Substitutions in a nanobody against a response regulator receiver protein

The target is a response regulator receiver protein from Geobacteraceae.

Target sequence: MKKQRILVIDDDQTITTLLEGILEWAGFEVCLAGNAAEANKYIWDGVKPALIILDVMMPFLSGEKVAEIYKSNEATRDIPILYASAKSEGELQALVELTGACGYLQKPFGASRVVAAVRKILG

Starting nanobody, numbered sequentially along the chain: QLQLVESGGGLVQAGGSMRLSCAASGTITPDIMGWHRQAPGKQRELVAKIYDGRTDYDDSVKGRFTISRDNTKNTVYLQMNSLKVEDTAVYYCAAAYYSSGIAEYWGQGTQVTVSS

Structure prediction before any mutation:
Amino acid sequence: MKKQRILVIDDDQTITTLLEGILEWAGFEVCLAGNAAEANKYIWDGVKPALIILDVMMPFLSGEKVAEIYKSNEATRDIPILYASAKSEGELQALVELTGACGYLQKPFGASRVVAAVRKILG
Amino acid sequence: QLQLVESGGGLVQAGGSMRLSCAASGTITPDIMGWHRQAPGKQRELVAKIYDGRTDYDDSVKGRFTISRDNTKNTVYLQMNSLKVEDTAVYYCAAAYYSSGIAEYWGQGTQVTVSS
Repeated sequence: MKKQRILVIDDDQTITTLLEGILEWAGFEVCLAGNAAEANKYIWDGVKPALIILDVMMPFLSGEKVAEIYKSNEATRDIPILYASAKSEGELQALVELTGACGYLQKPFGASRVVAAVRKILG
Repeated sequence: QLQLVESGGGLVQAGGSMRLSCAASGTITPDIMGWHRQAPGKQRELVAKIYDGRTDYDDSVKGRFTISRDNTKNTVYLQMNSLKVEDTAVYYCAAAYYSSGIAEYWGQGTQVTVSS
């Protein structure tokens, strides 16, 4: 069975390393990008990811702006987005509703919360 | 192959003024342009950005710094007034395009030194 691809966009290398380990252990193929520009090769230059895990607090282009850009483009609007952020749950729920994301992971998180959230979106 | 070329940095006395310029080399108008700075021993931080008819400023520079741009030249400016020693940093220009994917570009930086 072909592994589903998850793209992680986060400028914090500790977070990207943690998520890669958790999600590869759970059976997913993982791609990492430190910002949206680095993510382009995984979105525009091949097979799209099944899910994007997106940091909100990134320099210059924030995660909610990146989500807005992806949702406004026919090529990317159908890719589900899961935020990862230290913001409060209330703030994250508001961002989900505003941008049409599928949910959020509040930092800090452990492996079980990550896997449960991803499985809820992908099956 | 976009390049961002900063100019206008240098040495200035506290209380003085300085204007930074940054020209983007392409023919497509960037969707957003802005300035970040990195002081010695600190992380790079947003100073100001301009996009969609809006401007955003870091609280430490509000009222003293003004960002503007000339879309006919793909150039962004940072007018810095009432300069303080703590404004000493390398200032970096940034630009982003997001009409057909996301592209984000950074300049090489220009030194601004404010002496007491």

All structures and outcomes here are computed predictions, and none has been checked by experiment.

Round 1. The starting nanobody is the first template, and it receives Met33Ile/Ser99Tyr. Met33 in CDR1 only grazes target Phe60, and Ser99 in CDR3 just reaches target Asn73. What the pair does, basically, is reduce predicted binding, so the template stays. The model cannot place the variant reliably, and the faint original contacts do not explain the loss or show which substitution causes it.

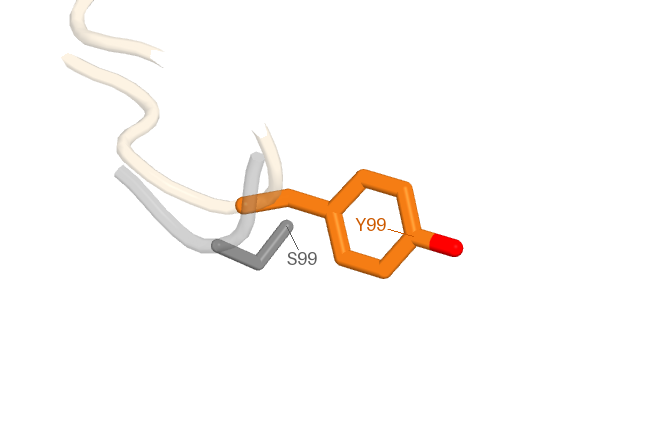
Ser99Tyr, with no target residue near enough to draw; close-ups show the old side chain in gray, the new one in orange and any target residues in blue. Throughout, dashed lines are the polar contacts of just the one model drawn; the description keeps to bonds found in a majority of the models.

Round 2. Ile32Tyr changes a CDR1 residue that rests against target Phe60. Per the model, it probably lowers affinity sharply, and Ile32 is kept. No dependable binding pose emerges. A long aromatic side chain may not fit where the compact, branched isoleucine meets the target's ring.

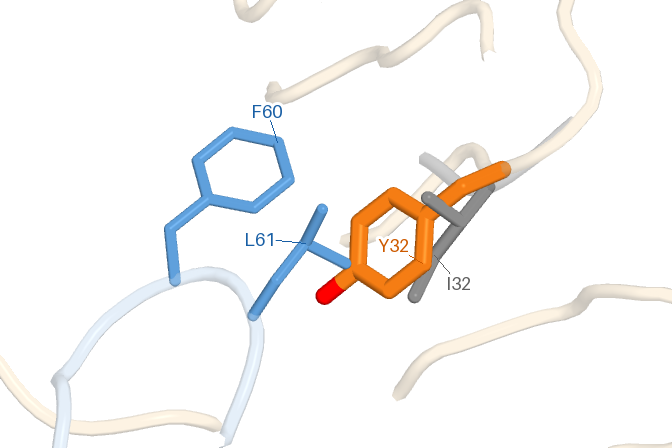
Ile32Tyr with target Phe60 and Leu61.

Round 3. Glu104Asp shortens a CDR3 side chain that also lies against target Phe60. Here's the takeaway: predicted binding deteriorates badly, and the template stands. The variant's placement is uncertain. Since aspartate preserves the negative charge, the result suggests that glutamate's extra methylene matters, for reach or for packing.

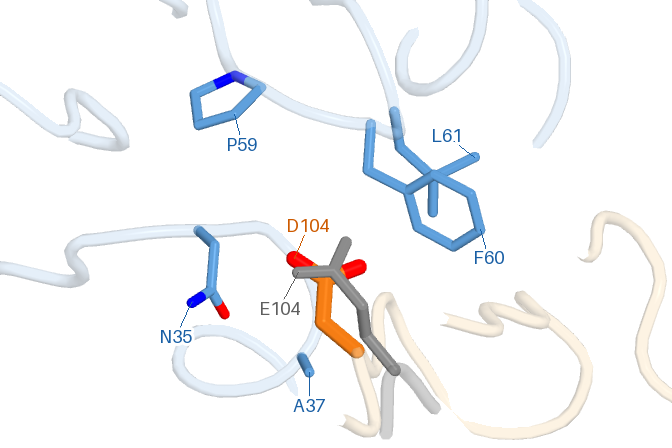
Glu104Asp, overlaid on the template's pose, with target Asn35, Ala37, Pro59, Phe60 and Leu61.

Round 4. Glu104Lys reverses the charge at the same contact with target Phe60. This variant is predicted to bind far less avidly than the template and is dropped. It has no trustworthy pose. Lysine offers a long hydrocarbon stem, so length alone seems insufficient, and the carboxylate may also be needed.

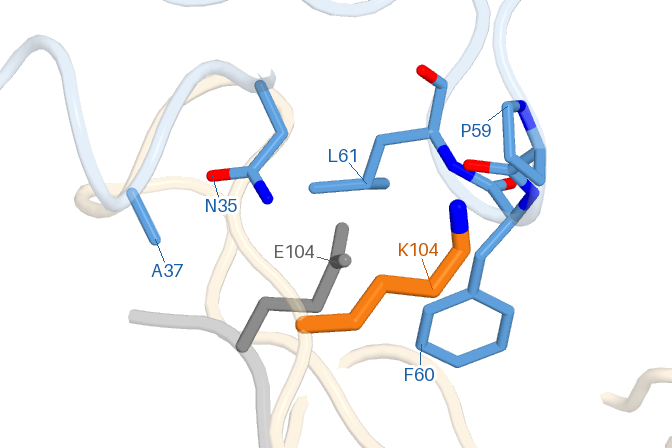
Glu104Lys, overlaid on the template's pose, with target Asn35, Ala37, Pro59, Phe60 and Leu61.

Round 5. Glu104Thr puts a short, neutral, branched residue in place of the glutamate beside target Phe60. Computed affinity stands far below that of the template, which keeps Glu104. Again the model settles on no clear complex. Taken together, the three replacements suggest that the position needs both glutamate's length and its acidic tip.

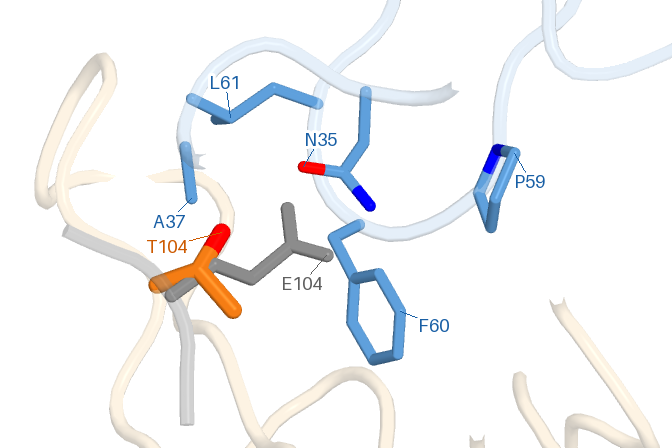
Glu104Thr with target Asn35, Ala37, Pro59, Phe60 and Leu61.

Round 6. Tyr98Lys/Ser99Thr alters two CDR3 neighbors. Tyr98 leans on target Lys65 and Ile69, while Ser99 brushes target Asn73. The basic effect is a steep fall in predicted binding, and neither substitution is retained. The new contacts cannot be read with confidence. Trading an aromatic surface for a positive charge near target Lys65 is a plausible cause, though Thr99 may share the blame.

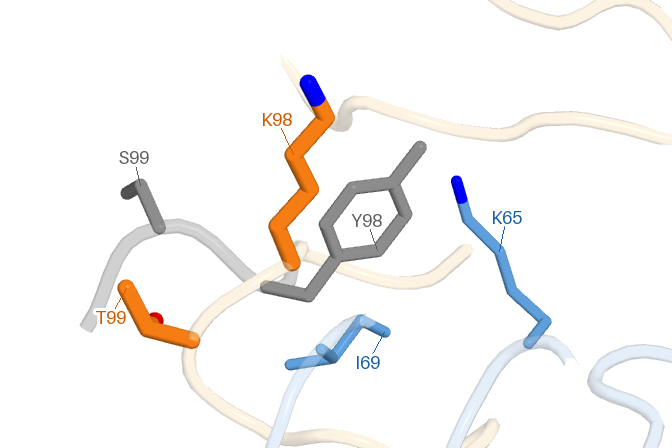
Tyr98Lys/Ser99Thr, overlaid on the template's pose, with target Lys65 and Ile69.

Round 7. Ser100Tyr/Ala103Arg enlarges two CDR3 residues. Ser100 has no consistent contact with the target, and Ala103 lightly touches target Ala37 and Asn40. According to the model, the pair probably does not alter affinity, so the template is unchanged. Tyr100 finds no lasting partner, and Arg103 only skims target Asn40. Both positions appear peripheral enough to accept bulk without using it.

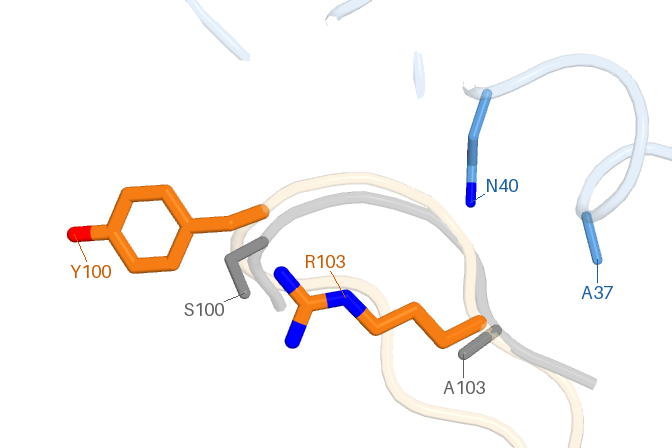
Ser100Tyr/Ala103Arg with target Ala37 and Asn40.

Round 8. Ala96Trp/Ile102Gln also lies in CDR3. Ala96 sits against target Phe60 and Leu61. Ile102 nestles among target Ala36, Ile69 and Tyr70, and its backbone hydrogen-bonds to target Asn40. The upshot is that modelled binding deteriorates greatly, and the pair is discarded. No reliable pose remains. Tryptophan could overcrowd its site, and polar glutamine could be a poor match for a hydrophobic patch, but the two effects cannot be separated.

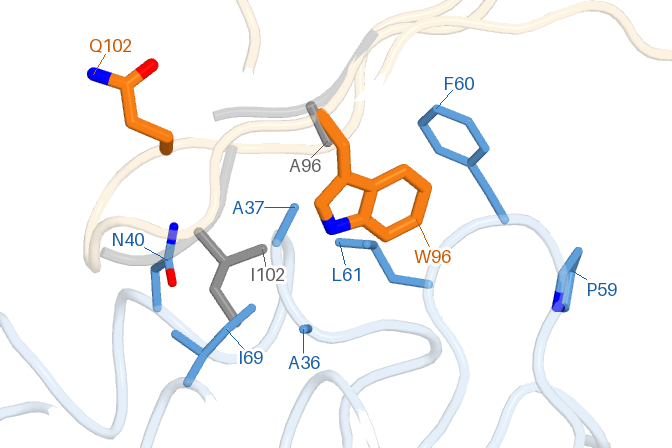
Ala96Trp/Ile102Gln, overlaid on the template's pose, with target residues including Ala36, Asn40, Phe60, Leu61 and Ile69.

Round 9. Ala95Tyr adds a ring at a CDR3 position in glancing contact with target Phe60. The variant is expected to bind about as well as the template and is not adopted. Tyr95 still hardly meets Phe60. Elsewhere, binder Glu104 gains packing against target Ala37, while binder Ala96 loses it with target Leu61, changes that may offset each other.

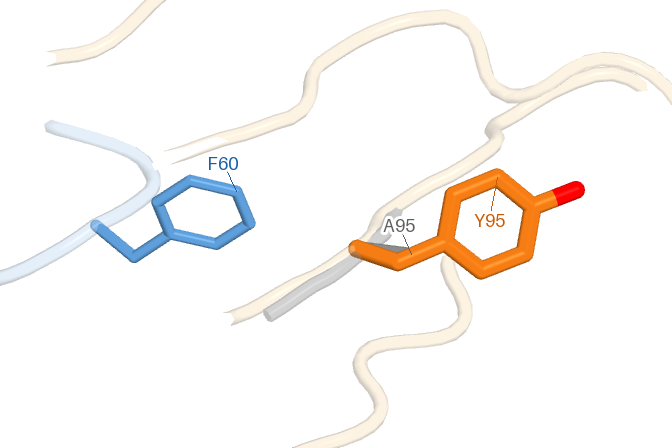
Ala95Tyr with target Phe60.

Round 10. Ile32Phe returns to the CDR1 isoleucine lying against target Phe60. Predicted affinity ends up below that of the template, so Ile32 stays. The variant's binding mode is unresolved. Both aromatic replacements lose ground, which points to ring size or shape as a problem, and tyrosine's hydroxyl may account for its larger penalty.

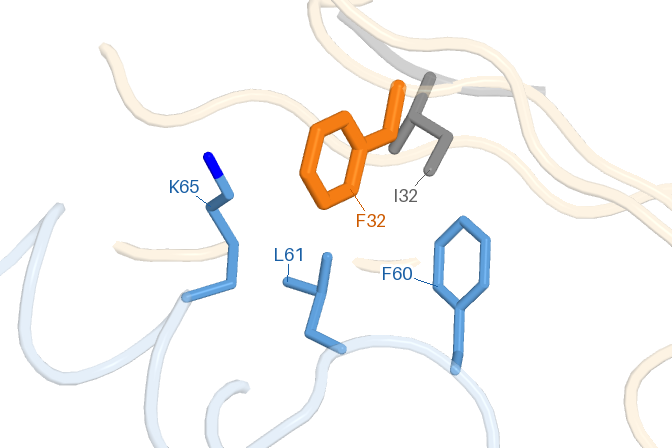
Ile32Phe with target Phe60, Leu61 and Lys65.

Round 11. Gly101Ala adds a methyl group to a CDR3 residue that just brushes target Asn40 and Trp44. What it does, in essence, is boost predicted binding, and the variant becomes the template. Ala101 now presses against target Trp44, and binder Ile32 picks up contact with target Leu61. The methyl probably gives the indole ring a small nonpolar partner, and replacing glycine may also steady the loop.

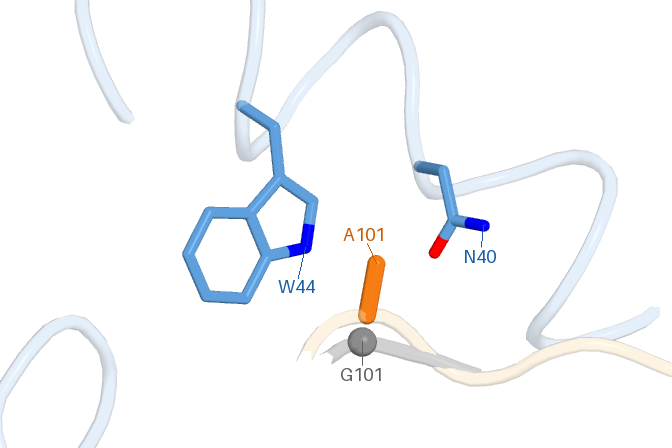
Gly101Ala with target Asn40 and Trp44.

Round 12. Tyr51Glu/Ala103Arg combines a CDR2 and a CDR3 substitution, at positions that make no stable target contact in this template. Per the model, the pair probably boosts affinity, and both are carried forward. Glu51 forms a salt bridge with target Lys65, whereas Arg103 merely grazes target Asn40. The new charge pairing is a plausible explanation, since Arg103 brings no evident gain in round 7. However, neither substitution is tested alone, so the credit belongs to the pair.

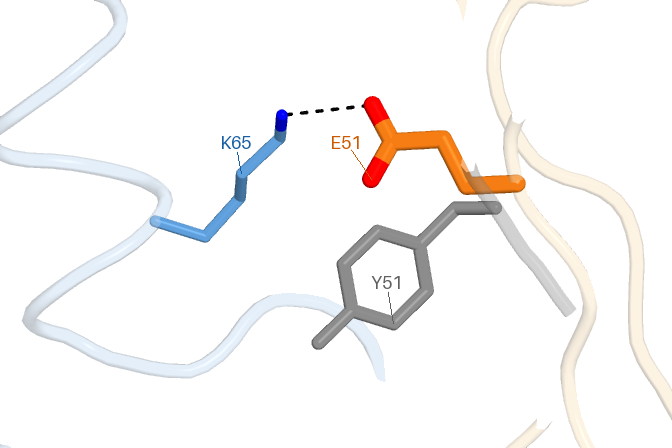
Tyr51Glu with target Lys65.

Round 13. Gly34Gln introduces a side chain at a CDR1 position that scarcely reaches target Phe60. The takeaway is that computed binding improves, making this the new template. Gln34 lies against Phe60, and binder framework residue Trp106 gains packing there too. Meanwhile, binder Ile32 and His36 lose their packing with that residue, and binder Lys49 loses a hydrogen bond to its backbone. Glutamine seems to fill space left by glycine, reshaping the pocket in a way that outweighs those losses.

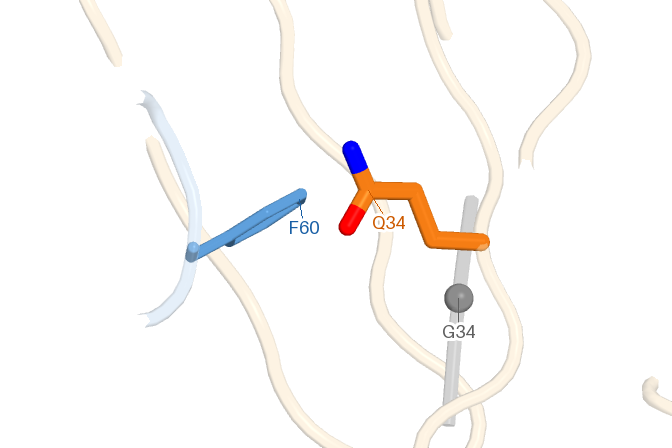
Gly34Gln with target Phe60.

Round 14. Tyr105Phe removes the hydroxyl from a CDR3 residue in marginal contact with target Phe60. In the model, the variant is likely to bind about as avidly as the template, which retains Tyr105. Phe105 touches the target just as lightly, suggesting that the hydroxyl contributes little to the interface.

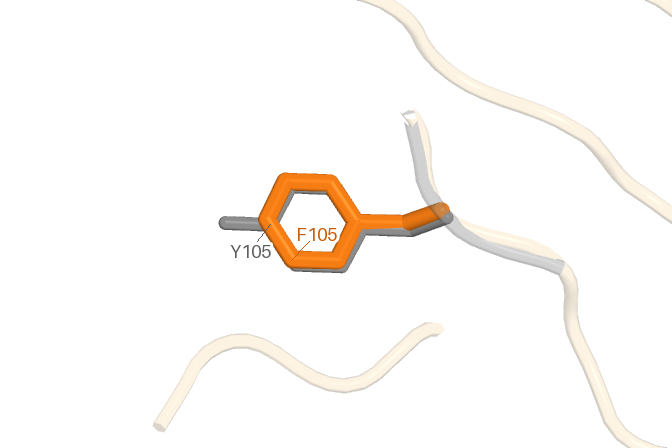
Tyr105Phe, with no target residue near enough to draw.

Round 15. Ala96Val enlarges the CDR3 alanine tucked against target Phe60 and Leu61. Expected affinity stands below that of the template, and Ala96 remains. Val96 keeps both contacts. Binder Gln34 gains a hydrogen bond to the backbone of target Phe60, and binder His36 meets that residue again, but binder Glu104 loses its packing with target Leu61. The contacts alone do not explain the decline, though a branched side chain may strain a snug site.

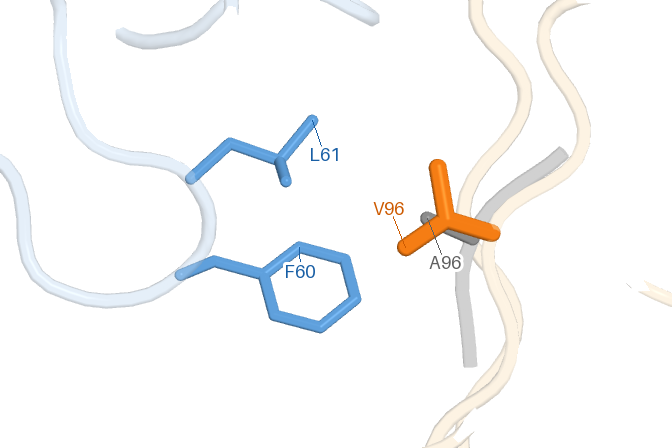
Ala96Val with target Phe60 and Leu61.

Round 16. Ile102Phe/Glu104Tyr places two aromatic rings in CDR3. Ile102 contacts target Ala36, Ile69 and Tyr70, with its backbone bonded to target Asn40, and Glu104 now lies along target Ala37, Phe60 and Leu61. What the pair does is cut predicted binding severely, so it is rejected. The model finds no convincing pose. The loss fits the earlier sensitivity of Glu104, but phenylalanine may also be too bulky at position 102.

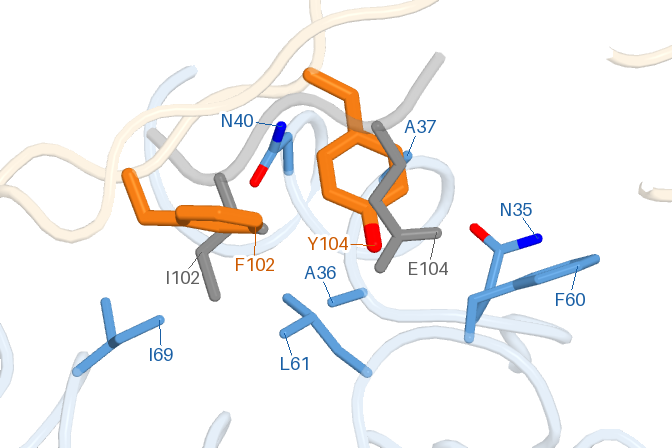
Ile102Phe/Glu104Tyr with target residues including Ala36, Ala37, Asn40, Phe60, Leu61 and Ile69.

The best design overall is the template from round 13, carrying Gly34Gln/Tyr51Glu/Gly101Ala/Ala103Arg. It is predicted to bind far better than the starting nanobody, and its interface is modelled with confidence.

Final sequence: QLQLVESGGGLVQAGGSMRLSCAASGTITPDIMQWHRQAPGKQRELVAKIEDGRTDYDDSVKGRFTISRDNTKNTVYLQMNSLKVEDTAVYYCAAAYYSSAIREYWGQGTQVTVSS

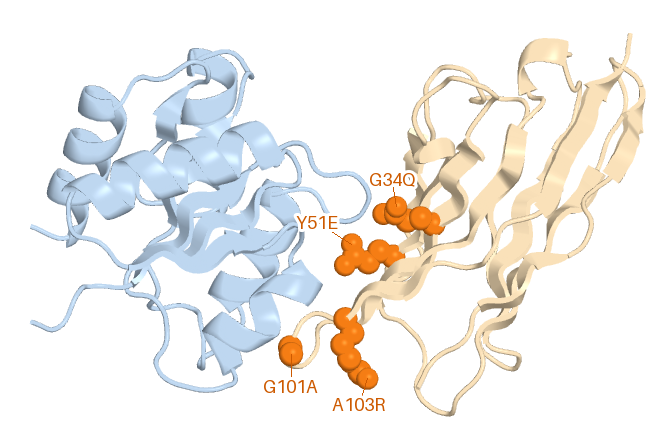
The final complex, with the target in pale blue, the binder in pale orange and the side chains that differ from the start as orange spheres.

The predictions favor a binder that closely surrounds the target loop bearing Phe60 and Leu61. Binder Gln34, Ala94, Ala96, Glu104 and Trp106 form this pocket. Glutamine is preferred to glycine at 34, small alanine to valine at 96, and glutamate to every alternative tried at 104.

On the target's helices, the favored design sets the methyl of binder Ala101 against target Asn40 and Trp44, and the ring of binder Tyr98 against target Ile69. The aliphatic binder Ile102 fills the patch of target Ala36, Ile69 and Tyr70, while its backbone hydrogen-bonds to target Asn40. The acidic binder Glu51, adopted together with Arg103, pairs with target Lys65.

Binder positions 95, 100, 103 and 105 appear tolerant of the substitutions tried. The predictions disfavor aromatic rings at 32, added bulk at 96 and replacement of Glu104. On the weaker evidence of paired substitutions, they also favor leaving Met33, Tyr98, Ser99 and Ile102 as they are.